# Shaping a nanobody against quinol monooxygenase YgiN

A glutamate stands out at this site on quinol monooxygenase YgiN from Stackebrandtia, placing a negative charge beside the small, oily side chains of neighbouring strands. The binder is a nanobody, with three binding loops called CDR1, CDR2 and CDR3. All structures and outcomes here are computed rather than measured, so the predicted effects may be mistaken.

Target sequence: MIIVHAEVRLLPEHRDAGLRLLRELAERTRSGDRGCLEYRYHVDVDDPLRLVCVEVWTDEAALREHLAAPHMNDPRSRFSEYTDGSEQVRVYRAEPVRPEAITG

Starting nanobody: QVQLVESGGGLVQAGGSLRLSCAASGRTLSNYIMGWFRQAPGKEREFVAAILWKINFPYYADSVKGRFTISRDNAKNTVYLQMNSLKPEDTAVYYCAAIRSFLYINTEAENYKYWGQGTQVTVSS

Co-folded model of the target and the binder:
């Protein structure tokens, strides 16, 4: 199982356009990308311009297919123009555990 | 701004191999795609391969998949294109290119902002 945290910060003047693109990307990803278990943007409670996408993929191959998908390769995308350049990505190999297995 | 310098082009017989290099300077590449394009005489510049730097994710044109490998050396700020099983139709000027991108691979040459000078690859039969 692969977990991705993709963090972006939108420019104030492009917030609405940026949010529309991110919503569209997430909807297409959840509806069409093989192995997508979760793909959801969350807004920071202290910074309405900062978002993190929490992604869960069944395996590395699923993530690789996602990154090559047409909705990820749109040549007309202006998304990088909507951000302040502070983007960050964290990727983890993970196994789900039941909470009671840890607290025991 | 990003400056790109290609090297490694040359003449090789069909079935042979070459490795191209593209050294980048001026910026940290963590939020960039580095790509290779090529242009044969009388044809438009076409996408060959790209790598999303931060997560080391390669993407290839169908015509080169399985024969070419793109890779990066983070310490040297350099991208490589290992070209194996070369064919006469691979003959072209190869260009290194870069664009700021975080979540998206981009295969369209007109979207890339930074370009190298090009290096000639000639594959004889």
């Amino acid at each position: 199982m692969i977990i991705v945290h993709a963090e972006v910060r939108l420019l104030p003047e492009h917030r609405d356009a940026g949010l529309r693109l991110l919503r569209e990307l997430a909807e297409r990803t959840r509806s069409g990308d093989r192995g997508c278990l979760e793909y959801r943007y969350h807004v920071d409670v202290d910074d309405p311009l900062r978002l993190v996408c929490v992604e869960v993929w069944t395996d590395e191959a699923a993530l690789r297919e996602h990154l090559a998908a047409p909705h990820m390769n749109d040549p007309r995308s202006r998304f990088s123009e909507y951000t302040d350049g502070s983007e960050q990505v964290r990727v983890y190999r993970a196994e789900p555990v039941r909470p009671e297995a840890i607290t025991g | 701004q990003v400056q790109l310098v290609e090297s490694g082009g040359g003449l090789v017989q069909a079935g042979g191999s070459l490795r191209l290099s593209c050294a980048a300077s001026g910026r940290t590449l963590s939020n960039y795609i580095m790509g290779w394009f090529r242009q044969a005489p009388g044809k438009e510049r076409e996408f060959v391969a790209a790598i999303l730097w931060k997560i080391n994710f390669p993407y290839y044109a169908d015509s080169v998949k399985g024969r070419f490998t793109i890779s990066r050396d983070n310490a040297k700020n350099t991208v490589y294109l290992q070209m194996n099983s070369l064919k006469p139709e691979d003959t072209a000027v190869y260009y290194c290119a870069a664009i700021r991108s975080f979540l998206y691979i981009n295969t369209e040459a007109e979207n890339y902002k930074y370009w190298g000078q090009g290096t000639q690859v000639t594959v004889s039969s």

Numbering runs sequentially along each chain, without an antibody scheme. Each candidate makes its substitutions in the best design so far, initially the starting nanobody, and is compared with it.

## Candidate 1: phenylalanine 102 to tyrosine

Is this variant predicted to bind better or worse than the starting design?

Result: Worse. In CDR3, Phe102 lies against the target's Ala6, Val8, Glu87, Gln88 and Val89. Tyrosine yields no reliable pose, perhaps because its hydroxyl is hard to accommodate with the loop as it stands. Phe102 stays.

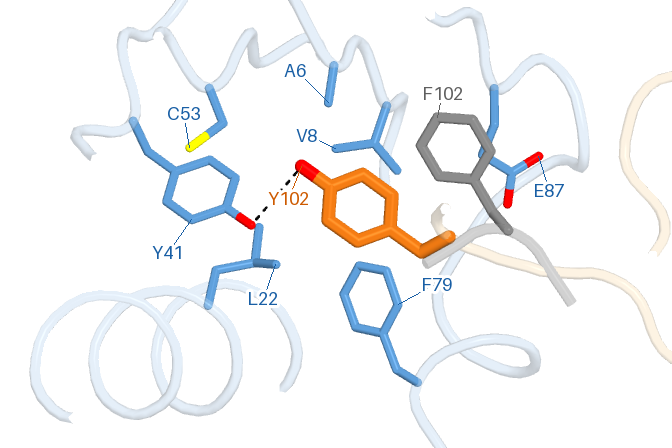
Phenylalanine 102 to tyrosine near the target's Ala6, Val8 and Glu87, with the old side chain gray, the new one orange and target residues blue. Here and below, any dashes link polar atoms that lie close in one sampled model; some don't hold up in repeat predictions, and the text doesn't count them.

## Candidate 2: phenylalanine 102 to serine

What is the predicted verdict: tighter, looser or the same binding?

Result: Looser. The binder's placement becomes uncertain. Small, polar serine probably cannot cover the target's Val8 and Val89 as the ring does, and it is dropped.

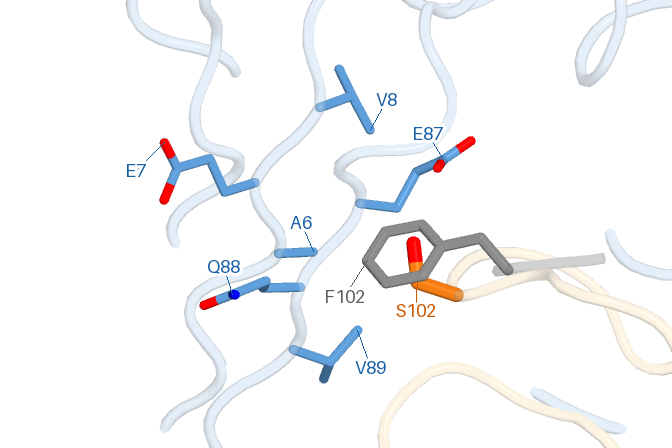
Phenylalanine 102 to serine near the target's Val8, Glu87 and Val89.

## Candidate 3: phenylalanine 102 to tyrosine, tyrosine 104 to proline

Does this variant retain, exceed or fall short of the starting design's predicted binding?

Result: It falls short. CDR3's Tyr104 rests on the target's helical residues Leu25, Met72 and Phe79. Proline removes that aromatic ring and constrains the backbone, and no dependable complex emerges. Since Tyr102 already loses alone, proline's share is unknown. Neither is kept.

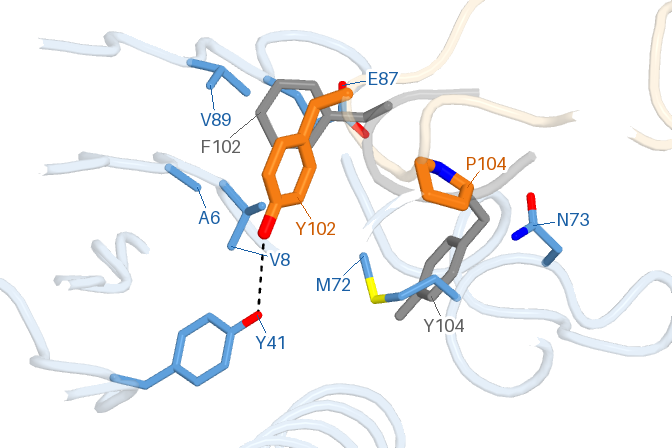
Phenylalanine 102 to tyrosine and tyrosine 104 to proline near the target's Val8, Met72 and Glu87.

## Candidate 4: isoleucine 99 to lysine

Does this substitution strengthen or weaken the modelled complex?

Result: It strengthens it. Neither side chain touches the target consistently from this position early in CDR3. Elsewhere, the binder's Ile105 and Asn106 gain backbone hydrogen bonds to the target's Met72 and Asn73 respectively, and the binder's Asn31 meets the target's Glu87. Lysine may act indirectly by reseating the loop, and it is carried forward.

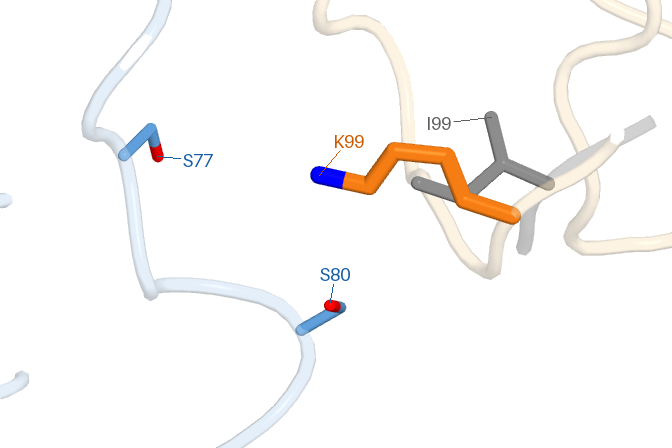
Isoleucine 99 to lysine near the target's Ser77 and Ser80.

## Candidate 5: phenylalanine 102 to tyrosine

With Lys99 in place, does this substitution weaken predicted binding?

Result: Yes, greatly. Phe102 still covers the target's Ala6, Val8 and Val89, while the tyrosine variant cannot be placed with confidence. Lys99 apparently does not help the loop accept the hydroxyl, so phenylalanine remains.

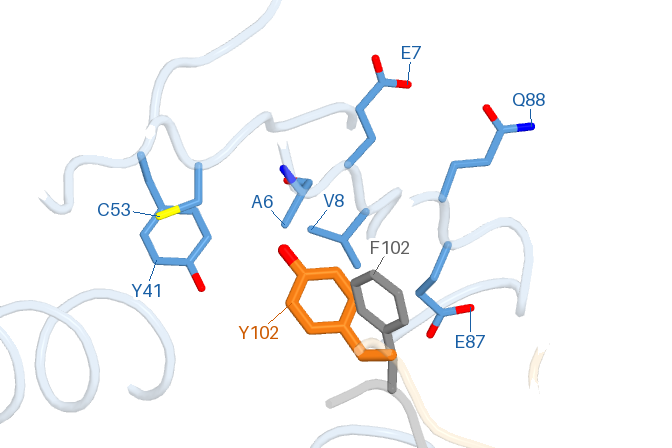
Phenylalanine 102 to tyrosine near the target's Ala6, Val8 and Gln88.

## Candidate 6: asparagine 106 to aspartate

Should this be considered a predicted gain-of-binding variant?

Result: Yes, it gains binding. Asn106 in CDR3 makes a backbone hydrogen bond to the target's Asn73, whereas the similarly sized, negative aspartate has no lasting contact. Some packing against the target's Ala6, Glu87 and Val89 also disappears. The contacts do not explain the gain, but Asp106 is kept.

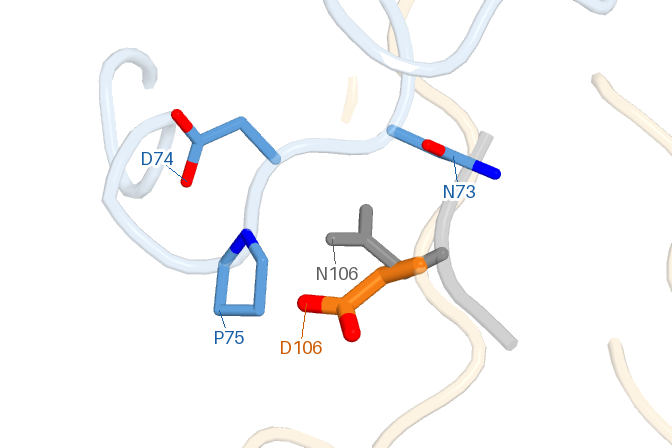
Asparagine 106 to aspartate near the target's Asn73, Asp74 and Pro75.

## Candidate 7: methionine 34 to valine, arginine 100 to tyrosine, phenylalanine 102 to tyrosine, tyrosine 104 to alanine

Would this variant be expected to bind better or worse than the best design so far?

Result: Better. Position 34 in CDR1 stays off the target. In CDR3, Arg100 hydrogen-bonds to the target's Ser80 and Thr83 and forms a salt bridge with Glu87; Tyr100 instead leans on Ser80 and hydrogen-bonds to Glu87. Tyr102 now settles on the target's Val8, Glu87 and Val89. Ala104 keeps the target's Met72 but gives up Leu25 and Phe79. The binder's Lys54 also gains a hydrogen bond to the target's Glu87 backbone.

Changed neighbours may make room for Tyr102, though no single substitution can be credited. All four are carried forward.

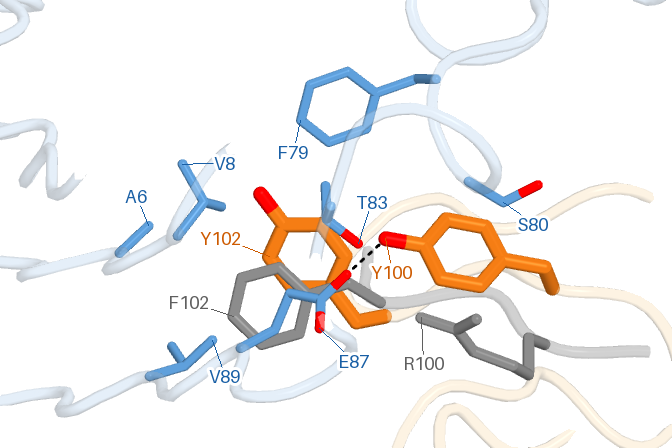
Phenylalanine 102 to tyrosine and arginine 100 to tyrosine near the target's Val8, Ser80 and Glu87.

## Candidate 8: phenylalanine 57 to tryptophan, tyrosine 100 to glutamate, aspartate 106 to serine, asparagine 111 to aspartate

Is the modelled binding tighter, looser or the same?

Result: Far looser. Beforehand, CDR2's Phe57 sits against the target's Arg64 and Leu67. In CDR3, Tyr100 bonds to the target's Glu87, Asp106 now touches its Asn73, and Asn111 grazes its Pro75. Afterwards there is no trustworthy pose. Glu100 might repel the target's Glu87, and tryptophan might crowd the helix, but the effects cannot be separated. None is kept.

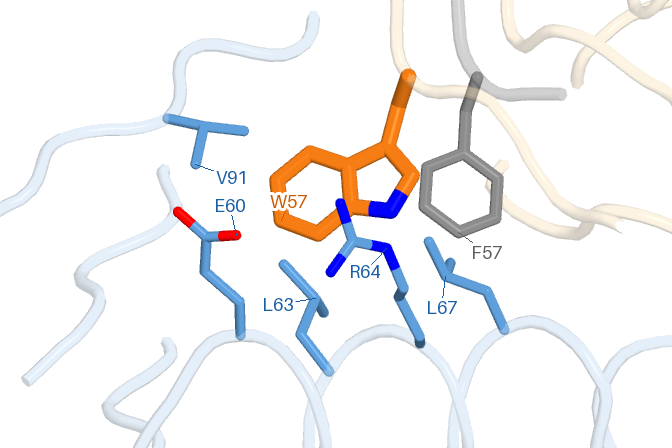
Phenylalanine 57 to tryptophan near the target's Arg64 and Leu67.

## Candidate 9: serine 101 to asparagine

Does predicted binding match, exceed or fall short of the best design so far?

Result: It falls far short. Ser101 in CDR3 has no persistent target contact, yet asparagine leaves the pose unresolved. Lost contacts cannot explain this; the larger side chain may disturb the loop in this setting. Serine stays.

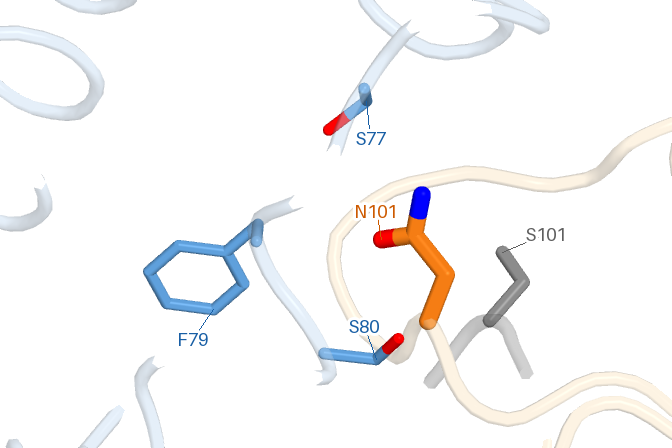
Serine 101 to asparagine near the target's Ser77, Phe79 and Ser80.

## Candidate 10: tyrosine 102 to histidine

Is this substitution predicted to strengthen or weaken the complex?

Result: It weakens it sharply. Tyr102 covers the target's Val8, Glu87 and Val89, while histidine gives no convincing arrangement. Its smaller, more polar ring probably suits the valines poorly. Tyrosine stays.

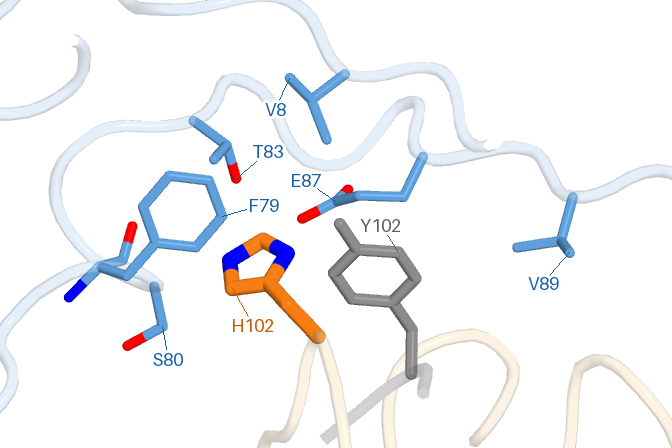
Tyrosine 102 to histidine, laid onto the earlier design's pose, near the target's Val8, Glu87 and Val89.

## Candidate 11: isoleucine 33 to threonine, lysine 54 to serine

Does this pair weaken predicted binding?

Result: Yes, it does. Position 33 in CDR1 has no steady target contact either way. CDR2's Lys54 hydrogen-bonds to the target's Glu87 backbone and lies along Glu87 and Val89, while serine only brushes Val89. New packing by the binder's Leu52 and Ile55, on the target's Leu67 and Val91 respectively, apparently does not compensate. The pair is dropped.

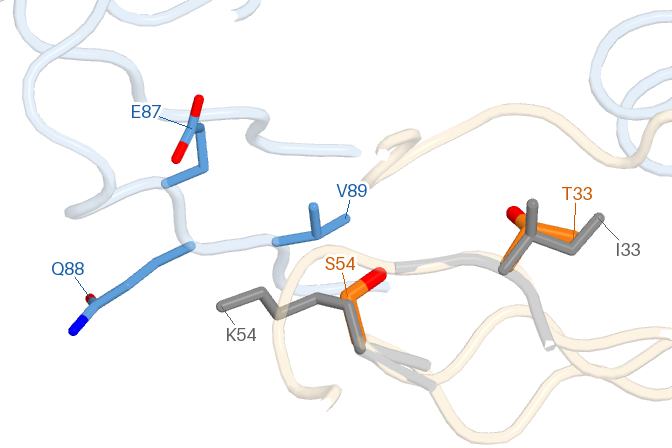
Lysine 54 to serine and isoleucine 33 to threonine, with the target's Glu87, Gln88 and Val89.

## Candidate 12: tyrosine 100 to arginine, tyrosine 102 to phenylalanine, alanine 104 to tyrosine, aspartate 106 to asparagine

Do the predictions make this a gain-of-binding variant?

Result: No, it loses binding. These starting CDR3 residues return in a shifted pose. Phe102 regains the target's Ala6 and Gln88, Tyr104 reaches its Ser77 and Phe79, and Asn106 only skims the loop around its Asn73. Arg100 bonds to the target's Ser80 without replacing tyrosine's bond to Glu87, and the binder's Asn31 stops resting on Glu87. That weaker hold may outweigh the broader aromatic packing. The reversions are discarded.

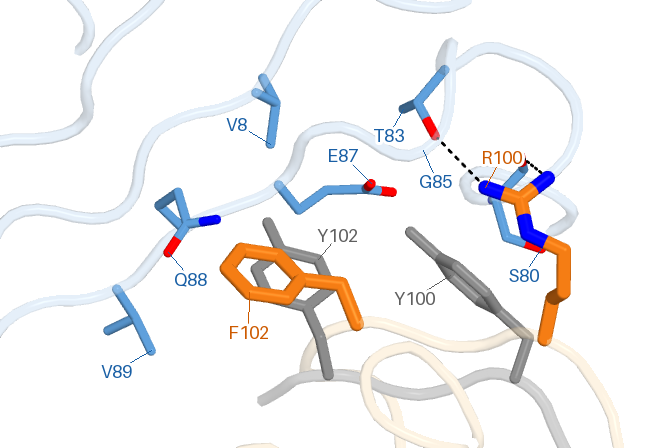
Tyrosine 102 to phenylalanine and tyrosine 100 to arginine near the target's Val8, Ser80 and Glu87.

## Candidate 13: isoleucine 33 to threonine

Is this variant expected to bind better or worse than the best design so far?

Result: Neither; about the same. Threonine, branched like isoleucine but more polar, also stays clear of the target. The binder's Leu52 replaces its Ile105 against the target's Leu67, and its Tyr102 picks up the target's Phe79, with no clear net benefit. Ile33 remains.

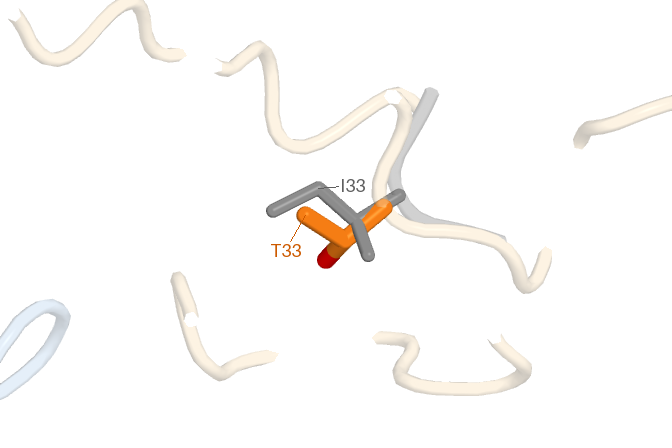
Isoleucine 33 to threonine, with no target residue close enough to draw.

## Candidate 14: asparagine 31 to aspartate, leucine 52 to tyrosine, phenylalanine 57 to tyrosine, tyrosine 59 to aspartate

What is the computed verdict: tighter, looser or unchanged?

Result: Much looser. CDR1's Asn31 hydrogen-bonds to the target's Glu87 and Gly85 backbone. CDR2's Leu52, Phe57 and Tyr59 face the target helix bearing Arg64, Leu67 and Ala68, with Leu52 hardly touching. The variant finds no credible pose. Asp31 could repel the target's Glu87, and the other substitutions could spoil the helix packing, but none is isolated. All are dropped.

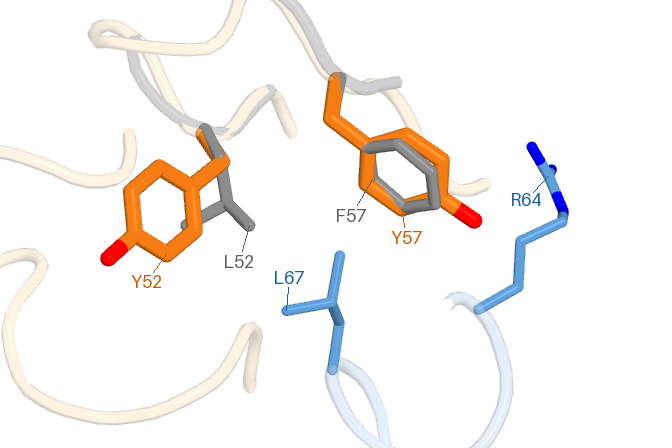
Phenylalanine 57 to tyrosine and leucine 52 to tyrosine, laid onto the earlier design's pose, near the target's Arg64 and Leu67.

## Candidate 15: lysine 54 to serine

Does this variant retain, exceed or fall short of the predicted binding of the best design so far?

Result: It falls far short. Serine again loses the hydrogen bond to the target's Glu87 backbone and scarcely reaches Val89. This points to position 54 as the cause of candidate 11's loss, and suggests that lysine's reach matters. Lys54 stays.

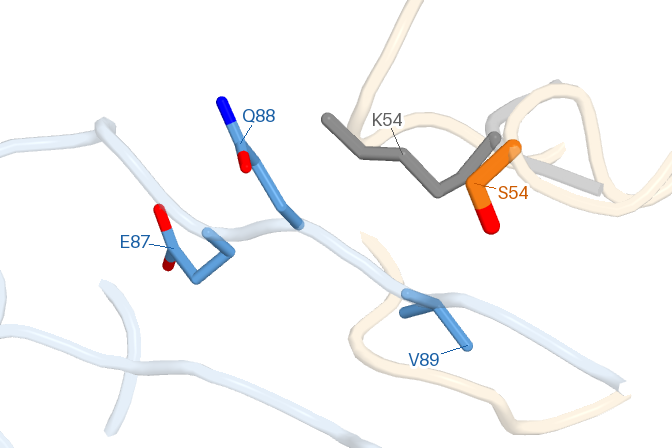
Lysine 54 to serine near the target's Glu87, Gln88 and Val89.

## Candidate 16: isoleucine 33 to threonine, serine 101 to asparagine

Does this pair strengthen or weaken the predicted complex?

Result: It strengthens it. Thr33 remains off the target, but Asn101 makes hydrogen bonds that serine lacks, to the target's Asn73 and Met72 backbone. The binder's Leu103 moves from the target's Leu67 and Val89 to Met72, and the binder's Ala104 meets the target's Leu67. Alone, Thr33 is neutral and Asn101 strongly unfavorable, so threonine may let CDR3 take a shape that puts the amide to use. Both are kept.

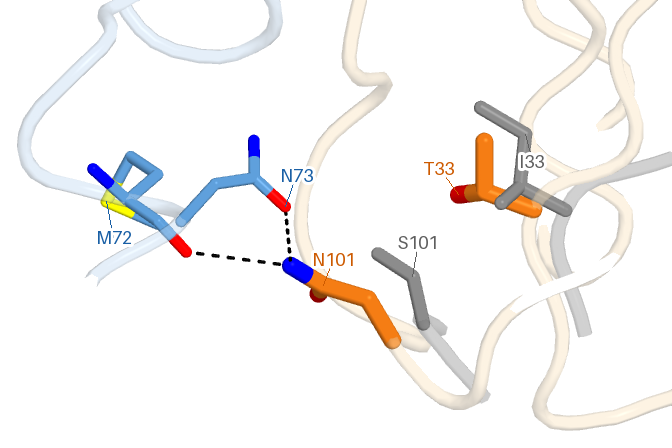
Serine 101 to asparagine and isoleucine 33 to threonine, with the target's Met72 and Asn73.

## What does this target want from a binder?

Candidate 16 is the best overall, with a confidently modelled interface and far better predicted binding than the start. It carries Thr33, Val34, Lys99, Tyr100, Asn101, Tyr102, Ala104 and Asp106.

Final nanobody: QVQLVESGGGLVQAGGSLRLSCAASGRTLSNYTVGWFRQAPGKEREFVAAILWKINFPYYADSVKGRFTISRDNAKNTVYLQMNSLKPEDTAVYYCAAKYNYLAIDTEAENYKYWGQGTQVTVSS

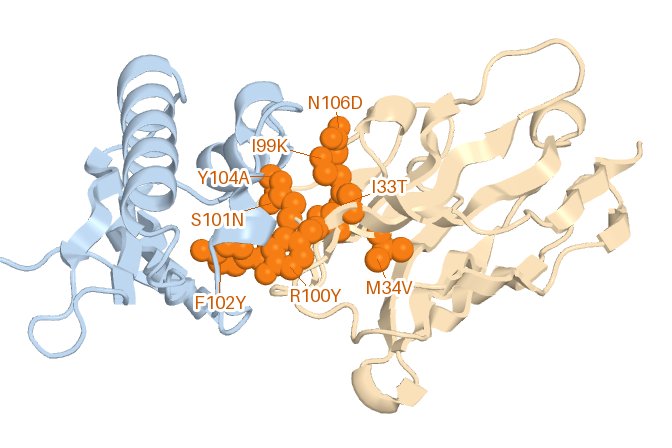
The whole final complex, with the target pale blue, the binder pale orange and side chains that differ from the start as orange spheres.

The predictions favor hydrogen-bond donors around the target's Glu87, supplied by the binder's Asn31, Lys54 and Tyr100. Beside the target's Val89, they favor a large aromatic at binder position 102: phenylalanine in the starting loop, and tyrosine only alongside Val34, Tyr100 and Ala104 among the combinations tried.

The target's Leu67, Ala68 and Met72 take nonpolar packing from the binder's Ile55, Phe57, Tyr59, Leu103, Ala104 and Ile105, though their individual importance is untested. The target's Asn73 takes polar partners, finally including the binder's Lys99 and Asn101. Asp106 is also favored, for unclear reasons.

The predictions argue against serine or histidine at 102, serine at 54, and Asn101 without Thr33. Acidic side chains facing the target's Glu87 look risky too, although they appear only in groups of substitutions.